# Substitutions in a minibinder against a bacterial SH3 domain-containing protein

The target is a bacterial SH3 domain-containing protein. Its binding site spans several strands, a short helical segment and the neighbouring loops.

Target sequence: MKFIAIRQHRSEFPNPITFQKGTYLNIGEKYLGENNWDHWFFCTVEGQSGGWVPEQIIDRVDENSGYALENYTAKELEVNAGDELKVDQSLNGWMWCTRIQDGESGWVPENLLVQKLK

Starting binder, 91 residues: MKMTKEQLEEARRLAFEYLKEVGIEDVEIDFEGLNLENAAKEPDVNVEAAEKNGYLGGVTLDLDDVIVNMLFYLDEDGEVELAFNAYPKRR

A model of the two together, with the target as the first chain:
């Protein structure tokens, strides 16, 4: 599916959390901000500063621990208004996108994207 | 780049057809402001990509319970096309 970015998105996290299926996760706080980004948890893995992980890929064992159900990266795609994107996946208010112009991929907030009709 | 009169009429038709489908009426839209020159004044527009893809600009309607975004561009044949979303405002 093809989408267009309606305004810019910039990442605040230069070192996005990245792990493979089966990785042990230390699970912290749930996102409770003002955005419609429900079901994200701040997790850490050994050797990384941590990041936001969707609940769908966490096999929770107890309050603060679990294991990754899938390979995952929190990498965000920085976009400008007018960028054309292919969307492969949608989770919890974010879309995994690939920019048509250069093939770079990453997460983009869903509300910054509009679907092309043709 | 600026739209011709014929292209402006089509952009207006597409916008109000979409608005009617989502139940929105009685809005005013400045279609003559939809051009690359005006779009390039916005700090977040990728002017190079916009020129390549025929991007003309966008309209955002900030309504009571919903935000509607509409973006306009010209395809390879010079036809006006619309991209859109609508999402609820968080309370």
């Amino acid at each position: 599916m093809k989408f267009i970015a309606i305004r810019q998105h910039r990442s605040e996290f230069p070192n996005p959390i990245t792990f493979q299926k089966g990785t042990y996760l230390n699970i912290g706080e749930k996102y409770l901000g003002e955005n419609n980004w429900d079901h994200w948890f701040f997790c850490t893995v050994e050797g990384q500063s941590g990041g936001w992980v969707p609940e769908q890929i966490i096999d929770r064992v107890d309050e603060n621990s679990g294991y990754a159900l899938e390979n995952y990266t929190a990498k965000e795609l920085e976009v400008n208004a007018g960028d054309e994107l292919k969307v492969d996946q949608s989770l919890n208010g974010w879309m995994w996108c690939t920019r048509i112009q250069d093939g770079e991929s990453g997460w983009v907030p869903e509300n910054l994207l509009v679907q092309k009709l043709k | 780049m600026k739209m011709t009169k014929e292209q402006l009429e089509e952009a207006r038709r597409l916008a109000f057809e979409y608005l009617k489908e989502v139940g929105i009426e009685d809005v005013e839209i400045d279609f003559e402001g939809l051009n690359l020159e005006n779009a390039a004044k916005e700090p977040d527009v990728n002017v190079e990509a916009a020129e390549k893809n025929g991007y003309l600009g966008g309209v955002t309607l900030d309504l009571d319970d919903v935000i509607v975004n509409m973006l306009f561009y010209l395809d390879e044949d010079g036809e006006v096309e619309l991209a859109f979303n609508a999402y609820p405002k968080r309370r």

All structures and binding effects described here come from computation rather than measurement. Each step modifies the best binder so far, called the reference, and is compared with it.

## 1. Leu71Pro

Leu71, in the binder's second strand, rests against target Ile4, Ile6 and Val114. Given Leu71Pro, the binder is predicted to bind worse. No reliable bound arrangement emerges, plausibly because proline disrupts the strand and removes hydrophobic contact.

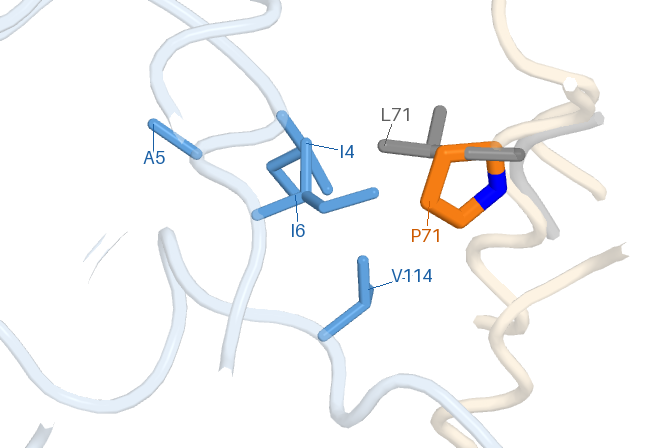
Leu71Pro laid onto the reference pose, with the old side chain gray, the new one orange, and target Ile4, Ile6 and Val114 blue. The close-ups each come from a single predicted structure, whose polar contacts are dashed; the text counts only contacts that most of the models share.

## 2. Leu71Arg + Leu82Phe

This step replaces the same leucine along with Leu82, which grazes target residues Gln115 to Leu117. In short, predicted binding is worse. The binder cannot be placed with confidence. Charge against a hydrophobic patch may be responsible, although the substitutions are not separated here.

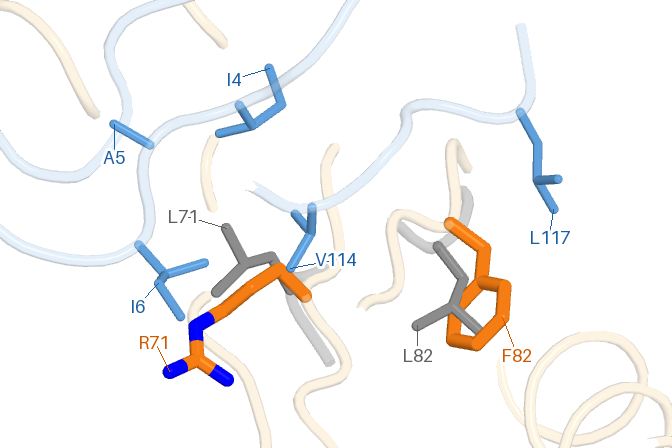
Leu71Arg + Leu82Phe with target Ile4, Ile6, Val114 and Leu117.

## 3. Asn85Val

Asn85, in the binder's third strand, hydrogen-bonds to the backbone of target Leu113 and touches target Val114. Asn85Val weakens predicted affinity. The pose becomes uncertain, perhaps because valine offers neither a side-chain hydrogen bond nor the reach to find other partners.

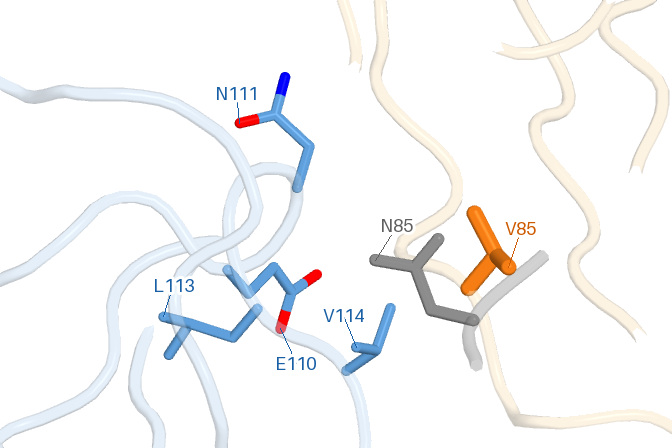
Asn85Val with target Glu110, Asn111, Leu113 and Val114.

## 4. Pro43Gln + Asn85Arg

Binder loop residue Pro43 has no steady partner, while Asn85 meets target Leu113 and Val114. Pro43Gln + Asn85Arg is expected to make a far tighter binder, which becomes the reference.

In a shifted pose, Arg85 forms a salt bridge with target Glu110, hydrogen-bonds to its backbone and touches target Val114. Binder Tyr18 and Ala49 gain contacts with target Leu117 and Asn80, respectively, while binder Asn46 loses its hydrogen bonds. Arginine's reach plausibly helps, but Gln43, despite lacking steady contact, may contribute by freeing the loop.

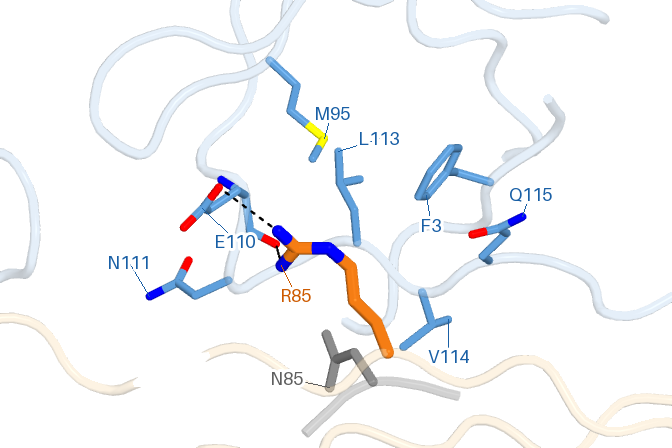
Asn85Arg with target Phe3, Glu110, Leu113 and Val114.

## 5. Tyr55Val

Tyr55, in a binder loop, hydrogen-bonds to the backbone of target Ile6 and leans on target Ala81. Following Tyr55Val, the complex shows improved predicted binding, and the substitution is carried forward. Valine only brushes target Ala81 and Gly82, and binder Leu71 loses contact with target Val114. These contacts do not explain the gain.

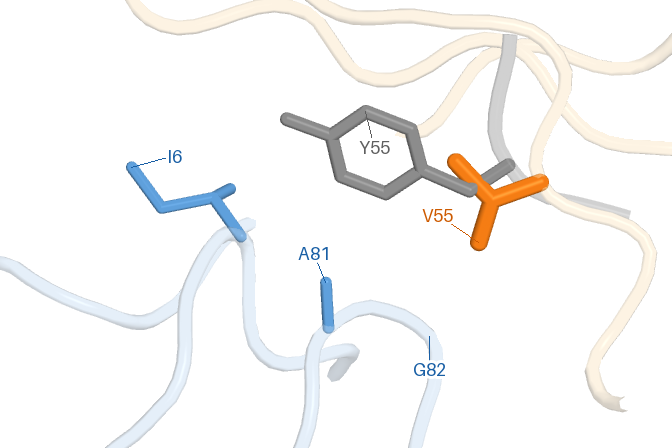
Tyr55Val with target Ile6, Ala81 and Gly82.

## 6. Phe84Asp + Arg85Lys

Binder Phe84 pairs backbones with target Gln115 and touches target Leu117, while Arg85 meets target Glu110 and Val114. If tested, Phe84Asp + Arg85Lys should fall far behind the reference. The binder adopts a different pose, with Asp84 close to the like-charged target Glu110 and Lys85 scarcely engaged. The added acid may be unwelcome, or lysine may replace arginine poorly.

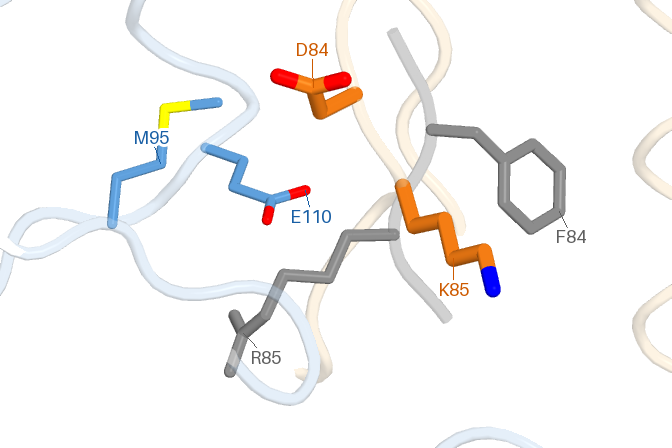
Phe84Asp + Arg85Lys with target Met95 and Glu110, the old binder laid onto the new pose.

## 7. Gly58Ile + Phe84Ala

Gly58, in the binder's first strand, has no steady contact, while Phe84 meets target Gln115 and Leu117. Given Gly58Ile + Phe84Ala, the binder is predicted to bind better, and both substitutions are kept.

Ile58 reaches target Ile6, Ala84 preserves the backbone bond to target Gln115, and binder Asp44 gains a hydrogen bond to target Gln8. Added hydrophobic contact may outweigh the lost ring, though neither substitution is isolated.

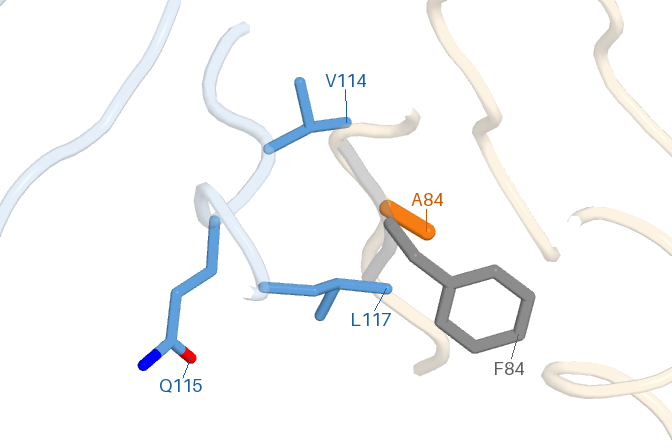
Phe84Ala with target Val114, Gln115 and Leu117.

## 8. Asn53Tyr

Asn53, in the binder's third helix, touches target Gly82 and hydrogen-bonds to target Asp83 and the backbone of target Ala81. The expected result of Asn53Tyr is worse binding. Tyrosine bonds to target Gln101 instead, suggesting that the compact amide's original bonds are worth more.

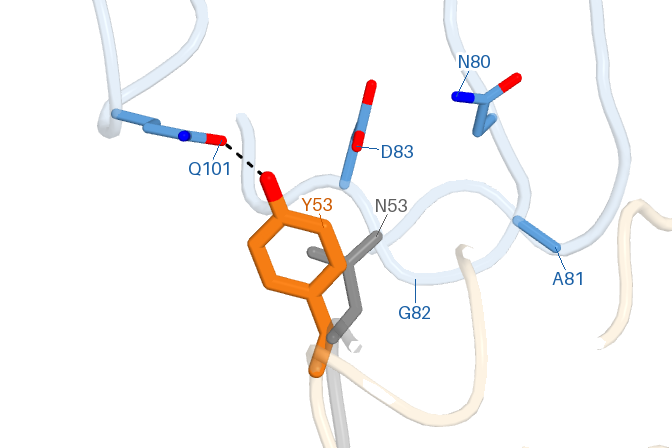
Asn53Tyr with target Ala81, Gly82, Asp83 and Gln101.

## 9. Asn46Asp

Binder loop residue Asn46 now only skims target Gln8 and Asn80. Asn46Asp leaves predicted affinity about as it is and is not retained. The Asp46 backbone bonds to target Gln8 while binder Asp44 loses a bond to that residue, possibly an even exchange.

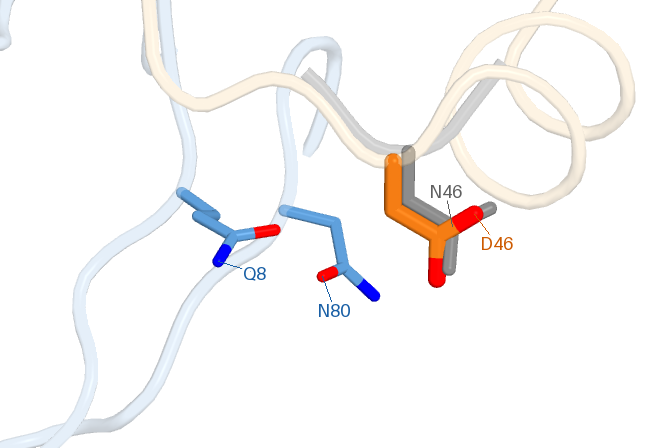
Asn46Asp with target Gln8 and Asn80.

## 10. Leu71Arg

Binder Leu71 sits against target Ile4 and Ile6. Leu71Arg is predicted to make a far looser binder than the reference. No dependable pose results, consistent with the cost of burying a charge against nonpolar side chains.

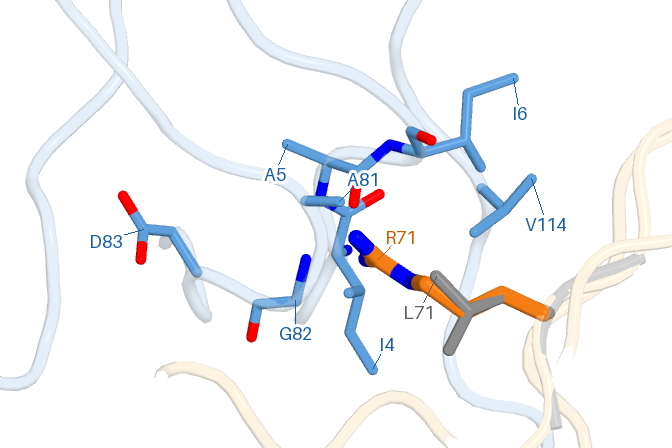
Leu71Arg laid onto the reference pose, with target Ile4, Ile6 and Val114.

## 11. Val55Lys + Leu71Met

Binder Val55 lightly touches target Ala81 and Gly82, and Leu71 covers target Ile4 and Ile6. Following Val55Lys + Leu71Met, modelled binding is greatly impaired. Methionine keeps both contacts and adds target Val114, but Lys55 finds no steady partner, the pose shifts, and binder Asp44 releases target Gln8. Losing that anchor may explain the drop, and either substitution could cause it.

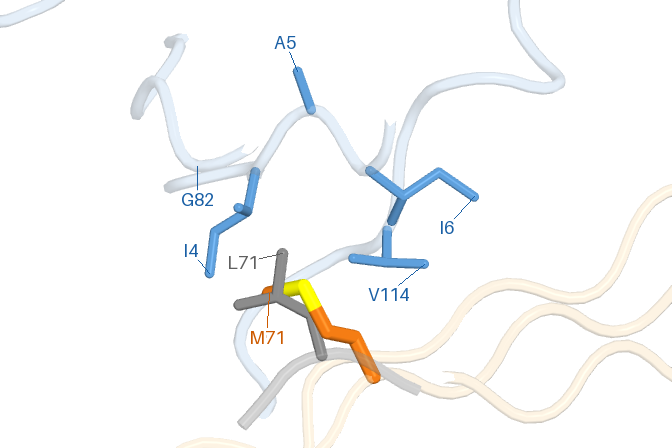
Leu71Met with target Ile4, Ile6 and Val114.

## 12. Ala84Gly + Arg85Met

Binder Ala84 pairs with the backbone of target Gln115, while Arg85 salt-bridges target Glu110 and touches target Val114. If tested, Ala84Gly + Arg85Met should come out about level with the reference, which stays in place. Glycine keeps the backbone bond, and methionine lies against target Phe3 and Val114. Nonpolar contact from a long side chain may thus compensate for the salt bridge.

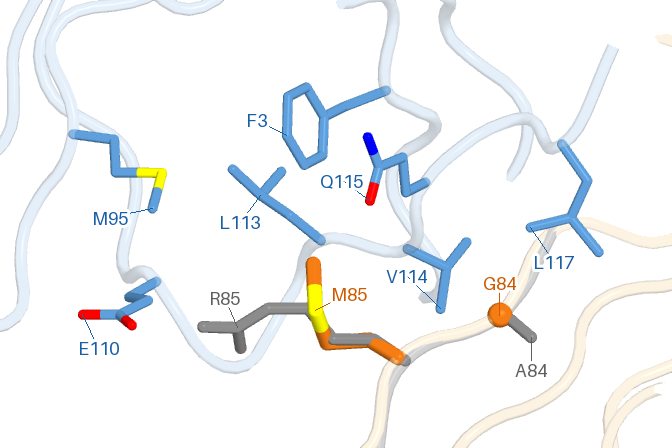
Ala84Gly + Arg85Met with target Phe3, Glu110, Val114 and Gln115.

## 13. Leu71Trp + Ala83Leu

Binder Leu71 contacts target Ile4 and Ile6, and Ala83, in the third strand, nestles against target Ile4, Val114 and Lys116. Given Leu71Trp + Ala83Leu, the binder is expected to bind far worse. Its placement becomes unreliable, suggesting that the larger side chains crowd the interface.

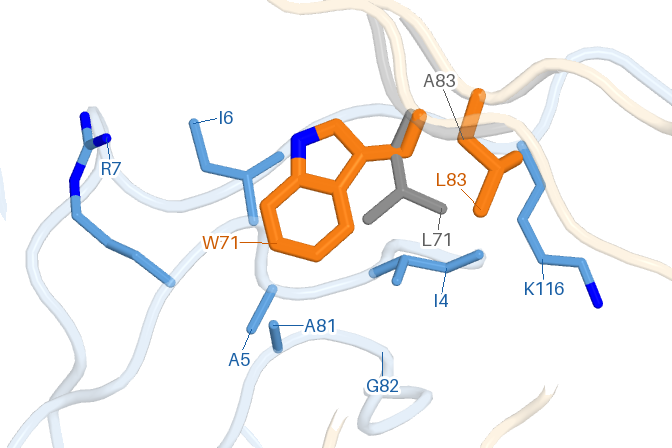
Leu71Trp + Ala83Leu laid onto the reference pose, with target Ile4, Ile6 and Lys116.

## 14. Asp44Leu + Ala83Gln

Binder loop residue Asp44 holds target Gln8 through backbone and side-chain hydrogen bonds, while Ala83 meets target Ile4, Val114 and Lys116. In brief, Asp44Leu + Ala83Gln gives far worse predicted binding. No well-defined complex is obtained. Leucine's side chain cannot hydrogen-bond, and glutamine brings polar bulk to a snug spot, so either may be responsible.

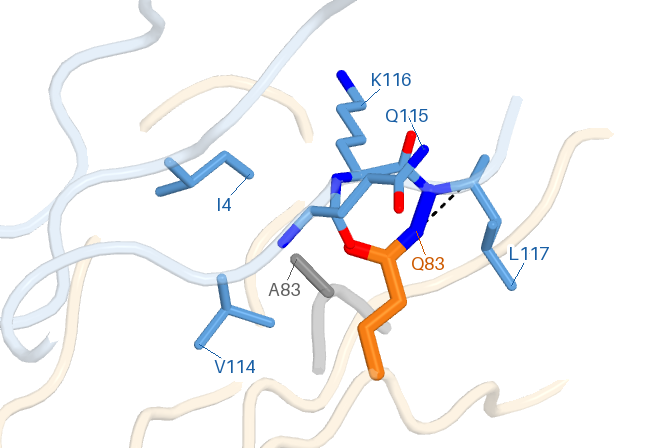
Ala83Gln with target Ile4, Val114 and Lys116.

## 15. Tyr87Asn

Tyr87, in the binder's third strand, makes marginal contact with target Asn111. Tyr87Asn leaves computed affinity essentially unchanged and is not kept. Asparagine has no steady partner, suggesting that this position contributes little.

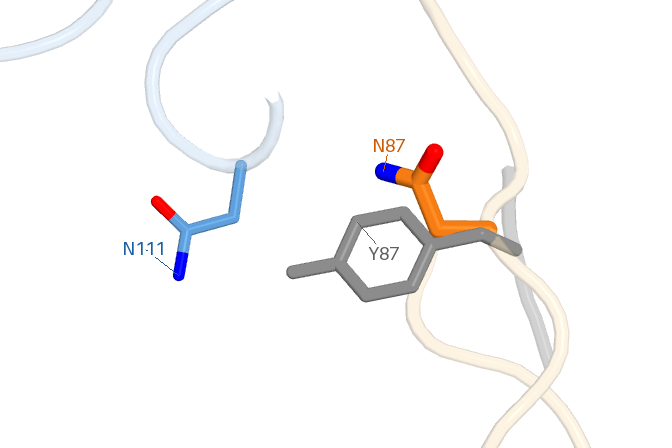
Tyr87Asn with target Asn111.

## 16. Leu71Trp

Binder Leu71, against target Ile4 and Ile6, is the only residue replaced. Leu71Trp is expected to make a much looser binder. The ring additionally touches target Ala5, Ala81, Gly82 and Val114, but binder Asp44 and Asn53 lose hydrogen bonds to target Gln8 and Ala81, respectively. Its bulk may pry these polar contacts apart.

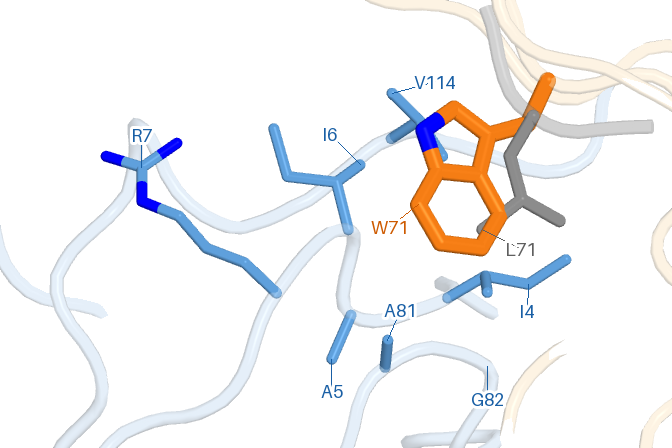
Leu71Trp with target Ile4, Ile6, Ala81, Gly82 and Val114.

## 17. Ala49Val + Arg85Glu

Ala49, in the binder's third helix, touches target Asn80, while Arg85 engages target Glu110 and Val114. Following Ala49Val + Arg85Glu, predicted binding is severely impaired. The pose shifts, neither new residue holds a contact, and binder Asp44 loses its bonds to target Gln8. Repulsion from target Glu110 is a plausible cause, though valine may contribute.

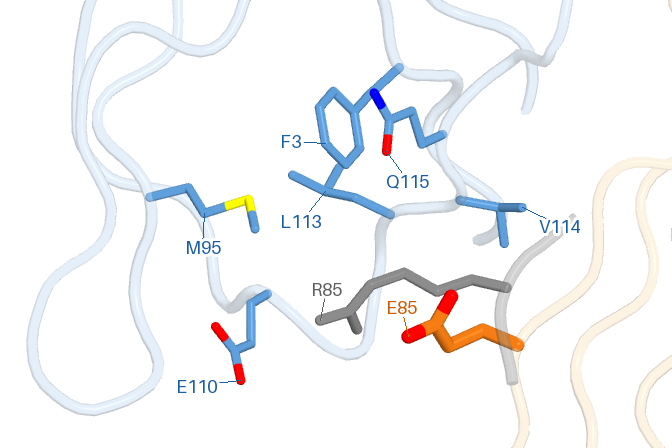
Arg85Glu with target Phe3, Glu110 and Val114.

## 18. Leu71Ala + Ala83Tyr

Binder Leu71 covers target Ile4 and Ile6, and Ala83 meets target Ile4, Val114 and Lys116. If tested, Leu71Ala + Ala83Tyr should finish far behind the reference. Ala71 hardly reaches the target. Tyr83 adds contact with target Gln115, but binder Tyr73 loses target Lys116. Bulk at binder position 83 apparently cannot make up for the missing leucine.

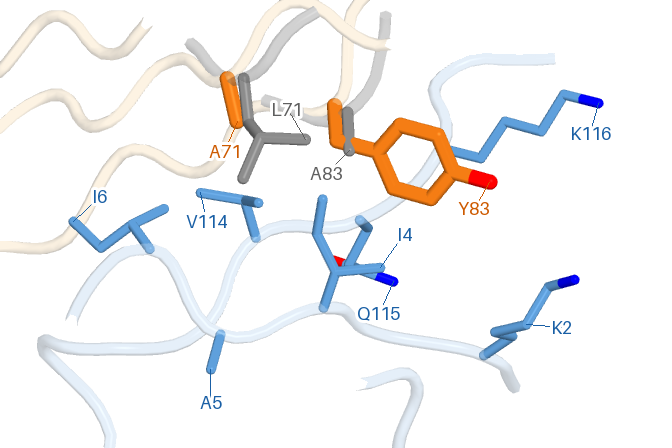
Leu71Ala + Ala83Tyr with target Ile4, Ile6, Val114, Gln115 and Lys116.

## The best design and what the target favors

The best design is that of step 7, carrying Pro43Gln + Tyr55Val + Gly58Ile + Phe84Ala + Asn85Arg. It has a confidently modelled interface and is predicted to bind far better than the start.

Final sequence: MKMTKEQLEEARRLAFEYLKEVGIEDVEIDFEGLNLENAAKEQDVNVEAAEKNGVLGIVTLDLDDVIVNMLFYLDEDGEVELAARAYPKRR

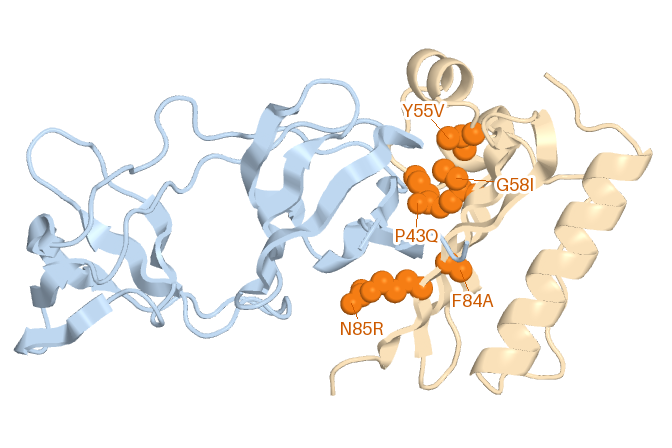
The final complex, with the target pale blue, the binder pale orange and side chains that differ from the start as orange spheres.

The predictions favor closely fitted hydrophobic cover over target Ile4, Ile6 and Val114, supplied by binder Leu71, Ile58 and the small Ala83. Binder position 84 pairs with target Gln115 through its backbone and needs no large side chain. Binder position 85 suits a long one, either arginine reaching target Glu110 or methionine reaching target Phe3. Around this core, the predictions favor short polar anchors, with binder Asp44 on target Gln8 and binder Asn53 on target Ala81 and Asp83. They also prefer valine to tyrosine at binder position 55, while the substitutions tried at 46 and 87 matter little.

On the binder, the predictions disfavor proline, arginine or tryptophan at 71, tyrosine at 53 and valine at 85. Larger residues at 83 and acids at 84 or 85 also appear best avoided, although that evidence comes only from paired substitutions.